Client: The target is a DNA-binding protein from Gordonia: MNPIIIDTDSGDELWVASACADHAGVNLREWNAHVSRGRAPAPVARIGHLQLWVAHEVHSWTLERRLTGTNPLRVIRLADDRVGQV
The starting nanobody, numbered sequentially like the target, is: QVQLVESGGGLVQAGGSLRLSCAASGYISSNAIMGWFRQAPGKEREGVAAMYWGGDETLYADSVKGRFTISRDKGKNTVYLQMDSLKPEDTATYYCAALVTGRSGEEYDHWGQGTQVTVSS

Co-folded model of the target and the binder:
């Protein structure tokens, strides 16, 4: 059985952490580390304890990681990086 | 399991075009990332373009965007790199690669032997 999770508003397929790790070619521990360091796509939803990622963001992240050999995503939520405020 | 053979390299004048081909023998997984990489003497290998075998997502290095196009033909089991507006700095050995994503941190890589592209001014 291989269930699919869909965001009905956007039509996006959503993945649990293990699916993200499998796709990216890392184990779950590595995936979680990338997420915690802000070097992987941010989760977009939660069902209970289960965090969910947009599959196509994981696809794009994996493609860039393989092309450049780096973890290219940094979440830039602050418009300017105010020194000393964080 | 898969063998990759590049062709189409050569000598071309700046502003010219070349089309590289990468013929694969064997099965290519739909989740494989097919890529073109290049290495000039004294430099590290760098990614040029990549795409998923089973999809249409593509990505390019900034230095080649708008000039190079990666594509594939599933019927011929072949990946292409169309290189237009070539510059002397594009001179390098170009490699095709099949980068297979793993399930538990294992990575599978298959590389061709490379084809030389030389761009004269």
């Amino acid at each position: 059985m291989n269930p699919i999770i869909i965001d009905t508003d956007s039509g996006d397929e959503l993945w649990v952490a293990s699916a993200c790790a499998d796709h990216a070619g890392v184990n779950l521990r590595e995936w979680n580390a990338h997420v915690s360091r802000g070097r992987a796509p941010a989760p977009v939803a939660r069902i209970g304890h289960l965090q969910l990622w947009v599959a196509h963001e994981v696809h794009s992240w994996t493609l860039e990681r393989r092309l450049t050999g780096t973890n290219p995503l940094r979440v830039i939520r602050l418009a300017d990086d105010r020194v000393g405020q964080v | 399991q898969v063998q990759l053979v590049e062709s189409g390299g050569g000598l071309v004048q700046a502003g010219g075009s070349l089309r590289l081909s990468c013929a694969a023998s064997g099965y290519i997984s739909s989740n494989a990332i097919m890529g073109w990489f290049r290495q000039a003497p004294g430099k590290e290998r760098e990614g040029v373009a990549a795409m998923y075998w089973g999809g249409d997502e593509t990505l390019y290095a900034d230095s080649v965007k708008g000039r190079f196009t990666i594509s594939r033909d599933k019927g011929k089991n072949t990946v292409y790199l169309q290189m237009d507006s070539l510059k002397p700095e594009d001179t390098a050995t170009y490699y095709c690669a099949a980068l297979v994503t793993g399930r538990s941190g294992e990575e599978y890589d298959h590389w061709g032997q490379g084809t030389q592209v030389t761009v004269s001014s």

Consultant: All structures and outcomes here are model predictions, untested by experiment.

Client: Binder Y52 in CDR2 lies against target H23, H59 and L63, hydrogen-bonding to H23 and the H59 backbone. Binder G102 in CDR3 grazes target D22, H23 and G25. Does predicted binding get worse or better with Y52A and G102A?

Consultant: Worse, most likely, with no reliable pose. Alanine lacks tyrosine's ring and hydroxyl, a plausible cause, though G102A may contribute.

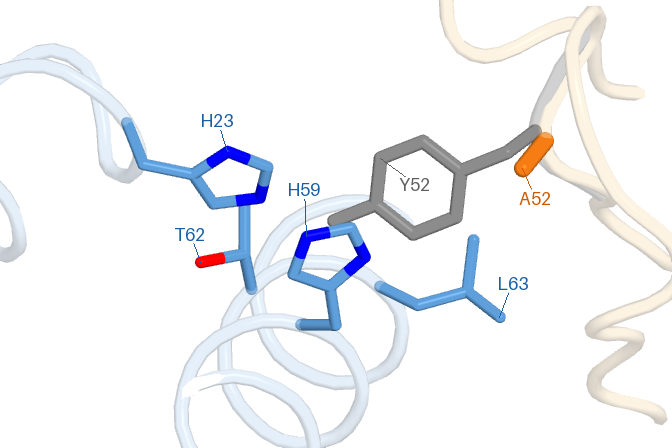
Y52A beside target H23, H59, T62 and L63, with the old side chain gray, the new orange and the target blue. Only one of the repeated predictions is pictured each time, with dashes for its possible hydrogen bonds; the text follows the consensus of the predictions, so the two can differ.

Client: Binder I33 in CDR1 rests on target T62, L63 and R66, while binder T58 in CDR2 skims L63. Up, down or flat for I33F with T58Y?

Consultant: Down, by prediction, and the placement becomes uncertain. Either aromatic ring might crowd the target helix.

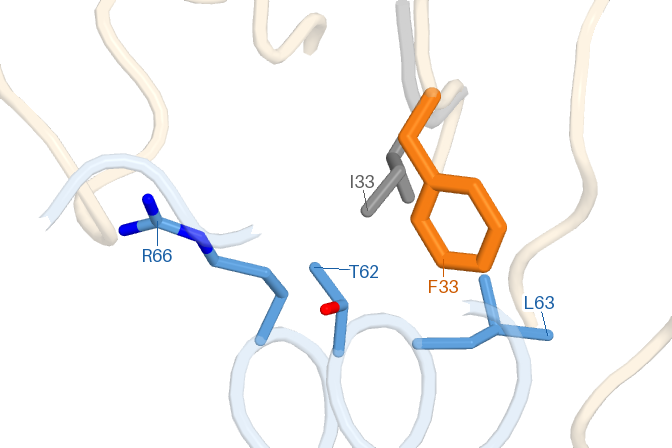
I33F beside target T62, L63 and R66.

Client: Binder A50 in CDR2 meets target L63 and L67; binder T101 in CDR3 brushes target H23 and T62. Imagine A50F with T101N. How would affinity compare?

Consultant: Lower predicted affinity, without a dependable pose. Phenylalanine may be too bulky here, but its effect is inseparable from the asparagine's.

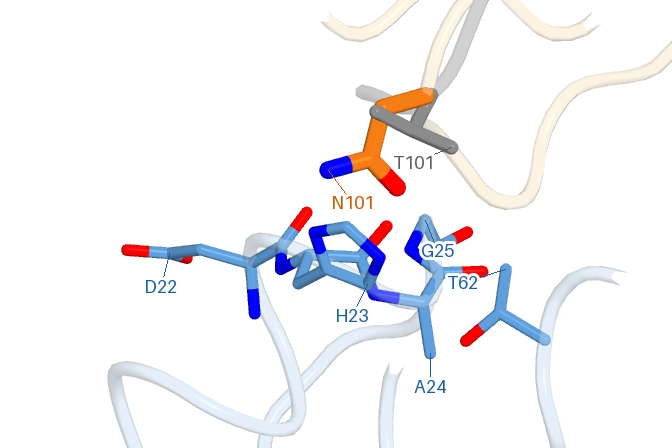
T101N near target D22 through G25 and T62.

Client: Binder E57 in CDR2 hydrogen-bonds to target H59 and S60, and binder S29 in CDR1 has no steady contact. Are S29D, E57T and T101R together worse or better?

Consultant: Worse, most likely; no clear pose emerges. Threonine may be too short to reach the helix, though two other edits accompany it.

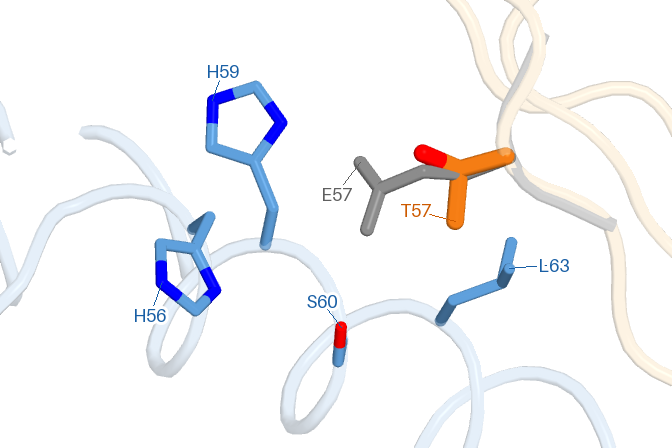
E57T beside target H56, H59, S60 and L63.

Client: Binder G54 in CDR2 has no lasting contact. Up, down or flat for G54D with E57T and T101W?

Consultant: Down in the prediction, again without a trustworthy pose. E57T and a bulky residue at binder position 101 recur, so either could be responsible, as could G54D. The starting design remains the incumbent.

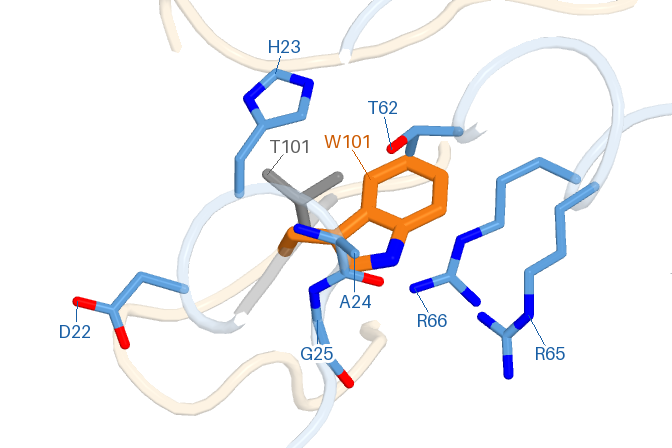
T101W near target D22 through G25, T62, R65 and R66.

Client: Binder L59 in CDR2 sits against target L63, E64 and L67. Imagine only L59K. How would affinity compare?

Consultant: Higher predicted affinity, making this the incumbent. The lysine gives up target L67, but hydrogen-bonds to S60 and lies along S60, L63 and E64. Its carbon chain probably preserves packing while its amine suits the polar surroundings.

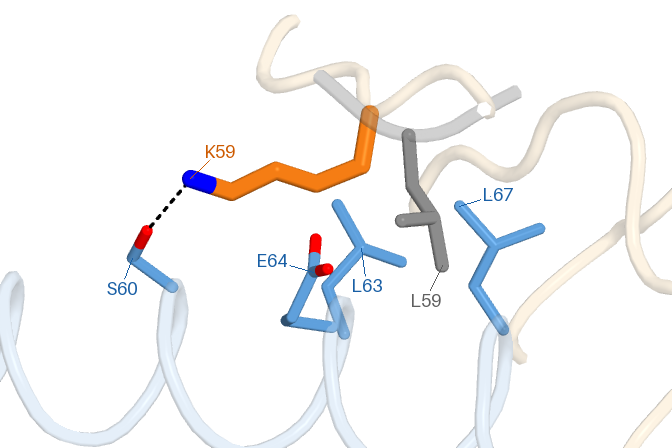
L59K beside target S60, L63, E64 and L67.

Client: Binder A50 touches target L63 and L67, and binder E57 now contacts S60 and L63, hydrogen-bonding to S60. Are A50L and E57M worse or better?

Consultant: Better, most likely, and both carry forward. The leucine adds target R66 to its contacts, and the methionine spans H56, H59, S60 and L63, while binder I33 loses target T62. Broader nonpolar coverage of the helix seems to outweigh the lost hydrogen bond, though neither edit can take sole credit.

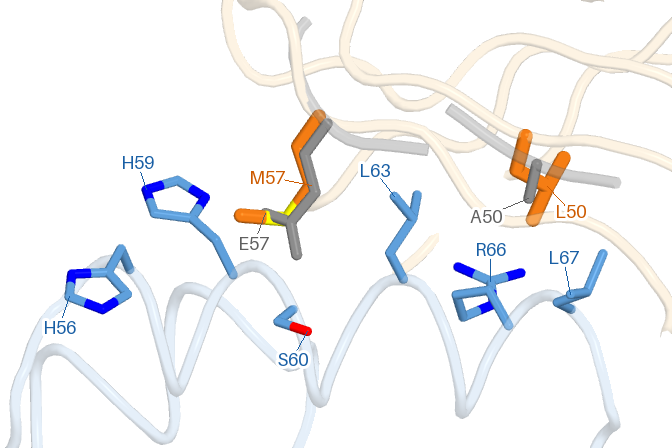
E57M and A50L beside target H56, H59, S60, L63, R66 and L67.

Client: Binder L50 now nestles against target L63, R66 and L67. Up, down or flat for L50N?

Consultant: Sharply down, by prediction, with no credible pose. Asparagine is near leucine in size, so polarity is the likely problem: the target's leucines offer its amide no side-chain hydrogen bonds.

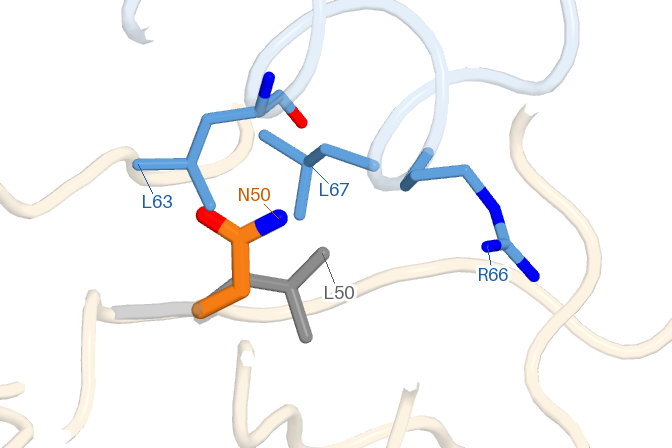
L50N beside target L63, R66 and L67.

Client: Binder T101 only grazes target H23. Imagine T101S alone. How would affinity compare?

Consultant: Comparable predicted affinity, so the incumbent stays. The serine hydrogen-bonds to the target's H23 backbone and the pose shifts, with no evident net gain.

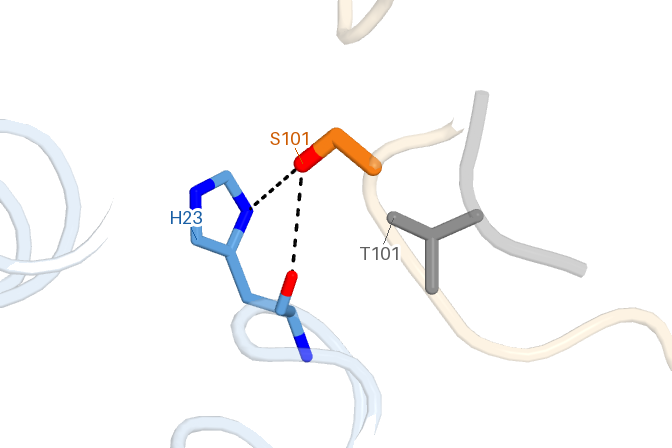
T101S beside target H23.

Client: Binder I33 leans on target L63, and binder L50 on L63, R66 and L67. Are I33Y and L50Y worse or better?

Consultant: Much worse, most likely, with no convincing placement. Two large rings may overcrowd target L63. Earlier designs with phenylalanine at either position also lost ground, although none isolates an aromatic edit.

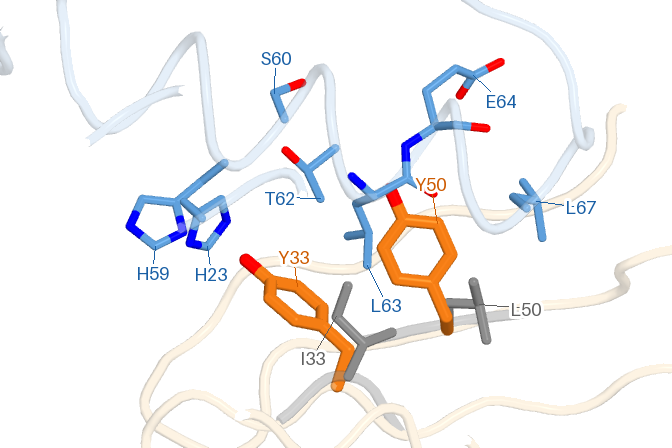
L50Y and I33Y near target H23, H59, S60, T62, L63, E64 and L67.

Client: Binder E106 in CDR3 makes no steady contact. Up, down or flat for E106H?

Consultant: Flat in the prediction, and not kept. Histidine finds no regular partner either, which probably explains why the charge matters little.

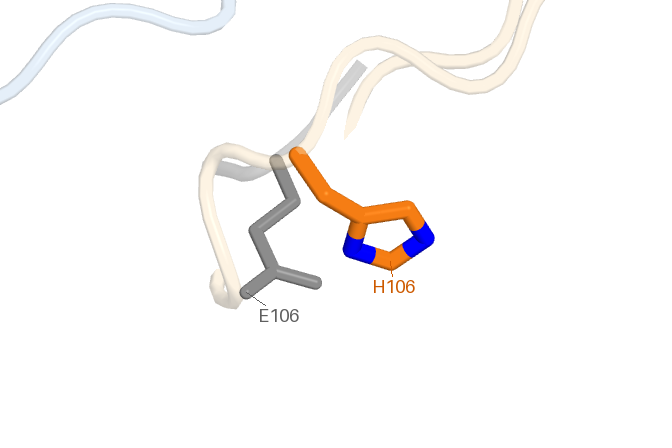
E106H, with no target residue close enough to draw.

Client: Binder M51 in CDR2 skims target L63. Imagine M51F. How would affinity compare?

Consultant: Roughly unchanged predicted affinity, so methionine stays. The pose shifts, but phenylalanine also just skims target L63, suggesting a marginal position.

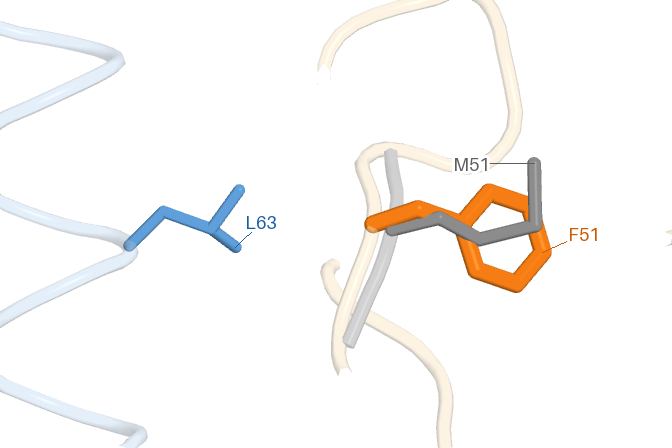
M51F beside target L63.

Client: Binder S29 and CDR3's E107 have no steady contacts in the incumbent, and binder T101 brushes target H23. Are S29D, T101S and E107I worse or better?

Consultant: Better, most likely; all three join the incumbent. The serine hydrogen-bonds to the target's H23 backbone, the isoleucine meets target G25, and the aspartate stays out of contact. Binder R103 now rests on target D22, and binder S104 makes a backbone hydrogen bond with it. CDR3 appears better seated on this helix end and loop. T101S alone changed little, so the gain presumably needs at least one of the other edits.

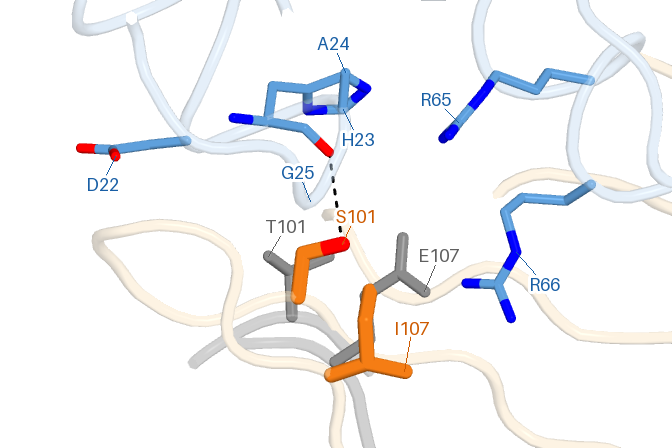
T101S and E107I near target D22 through G25, R65 and R66.

Client: Binder M51 still only grazes target L63. Up, down or flat for M51F on this incumbent?

Consultant: Flat, by prediction, and not adopted. The ring remains peripheral. A backbone-to-backbone hydrogen bond appears between binder G47 and target L67, without apparent benefit.

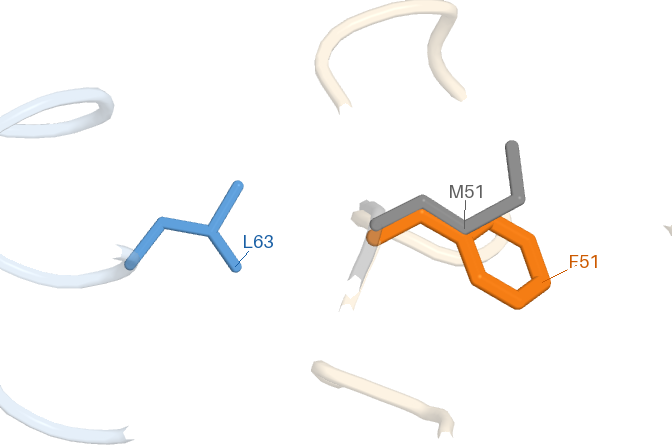
M51F next to target L63.

Client: Binder Y52 keeps its packing on target H23, H59 and L63 and both hydrogen bonds, and binder R103 rests on target D22. Imagine Y52V with R103K. How would affinity compare?

Consultant: Far lower predicted affinity. Valine still touches target H59 and L63 but loses H23 and both hydrogen bonds, and lysine hardly reaches D22. Binder L50 loses target L63, binder K59 loses target E64, and binder S104 loses its bond to target D22. Binder N31 gains target H59 and binder I33 regains target T62, apparently too little compensation. This fits an anchoring role for the tyrosine, though R103K may share the blame.

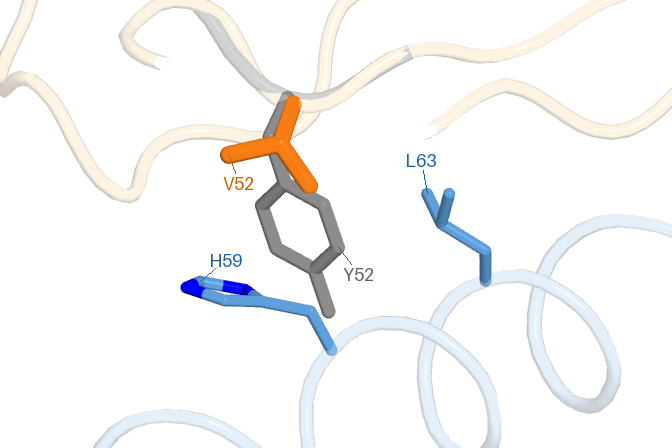
Y52V beside target H59 and L63.

Client: Binder D109 in CDR3 forms a salt bridge with target R66. Is D109K worse or better?

Consultant: Much worse, most likely, and no reliable pose remains. Reversing the charge probably turns attraction to the arginine into repulsion.

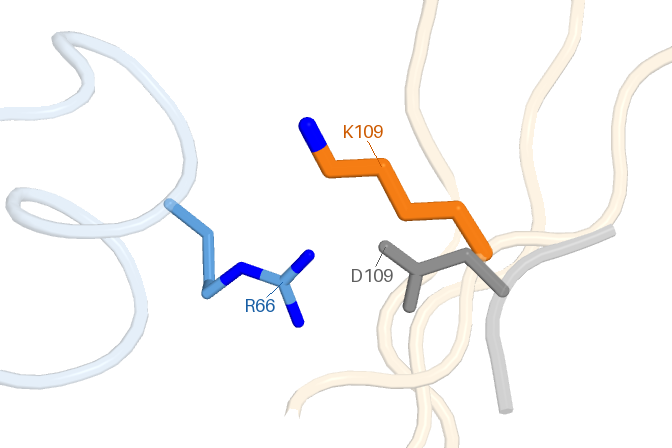
D109K beside target R66.

Client: Binder S101 hydrogen-bonds to the target's H23 backbone, and binder S104 has its backbone bond with target D22. Up, down or flat for S101T with S104D?

Consultant: Steeply down in the prediction. Neither new residue holds a contact, and the pose shifts. Binder F37 and L99 reach target L73, and binder Y108 reaches target L78, but binder L50, K59 and R103 lose target L63, E64 and D22, respectively. Threonine was tolerated earlier, so I suspect repulsion between the new aspartate and target D22, though the edits aren't separated.

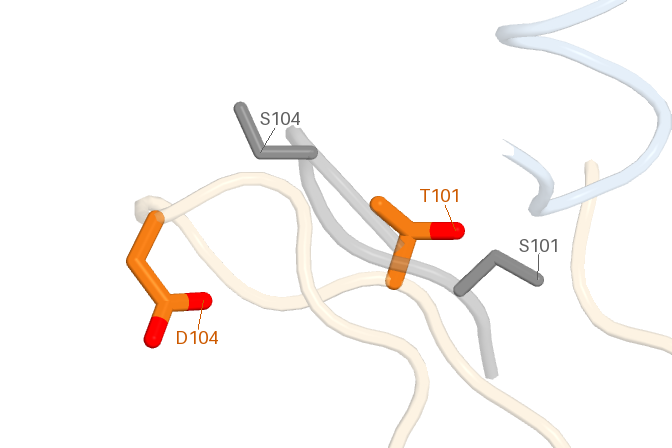
S101T and S104D, with no target residue close enough to draw.

Client: Binder L50 contacts target L63, R66 and L67, and binder L99 in CDR3 lies against R66. Imagine L50I with L99Y. How would affinity compare?

Consultant: Far lower predicted affinity, with no dependable pose. Isoleucine branches nearer the backbone and may fit poorly, or tyrosine may crowd target R66.

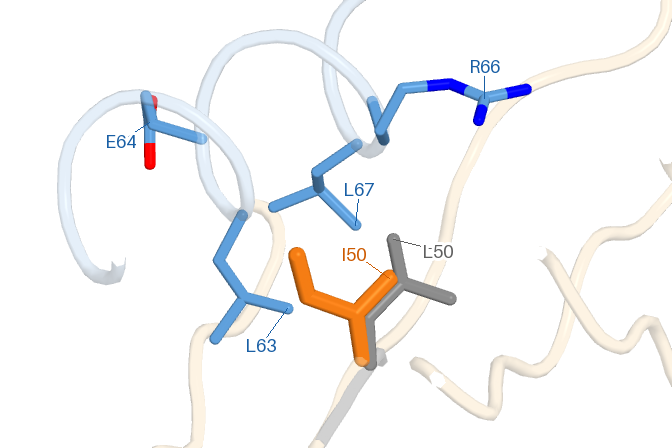
L50I beside target L63, E64, R66 and L67.

Client: Which design is best overall?

Consultant: The incumbent carrying S29D, A50L, E57M, L59K, T101S and E107I: QVQLVESGGGLVQAGGSLRLSCAASGYIDSNAIMGWFRQAPGKEREGVALMYWGGDMTKYADSVKGRFTISRDKGKNTVYLQMDSLKPEDTATYYCAALVSGRSGEIYDHWGQGTQVTVSS
It is predicted to bind far better than the start, with moderate confidence in its interface.

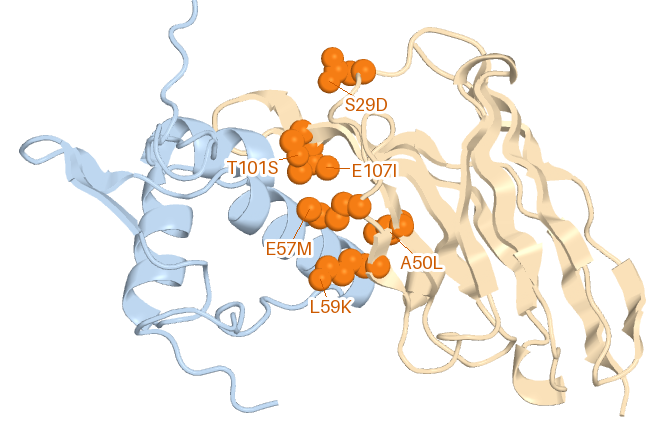
The final complex, with the target pale blue, the binder pale orange and changed side chains as orange spheres.

Client: What does this target want from a binder?

Consultant: The predictions favor nonpolar coverage of the target helix from H56 to L67, centered on L63. On the binder, that means isoleucine at 33, leucine at 50 and methionine at 57. Tyrosine at binder position 52 combines packing with hydrogen bonds to target H23 and H59, and lysine at binder position 59 suits target S60 and E64.

In CDR3, they favor leucine at 99 and aspartate at 109, both facing target R66. The binder's S101, R103, S104 and I107 hold the target's D22 to G25 stretch, while binder positions 51 and 106 tolerate the edits tried.

The clearest things to avoid in the binder are a polar amide at 50 and a positive charge at 109. With less certainty, since those edits came in combinations, the predictions disfavor aromatics at 33, 50 or 99, small residues at 52, threonine at 57, bulk at 101 and an acid at 104.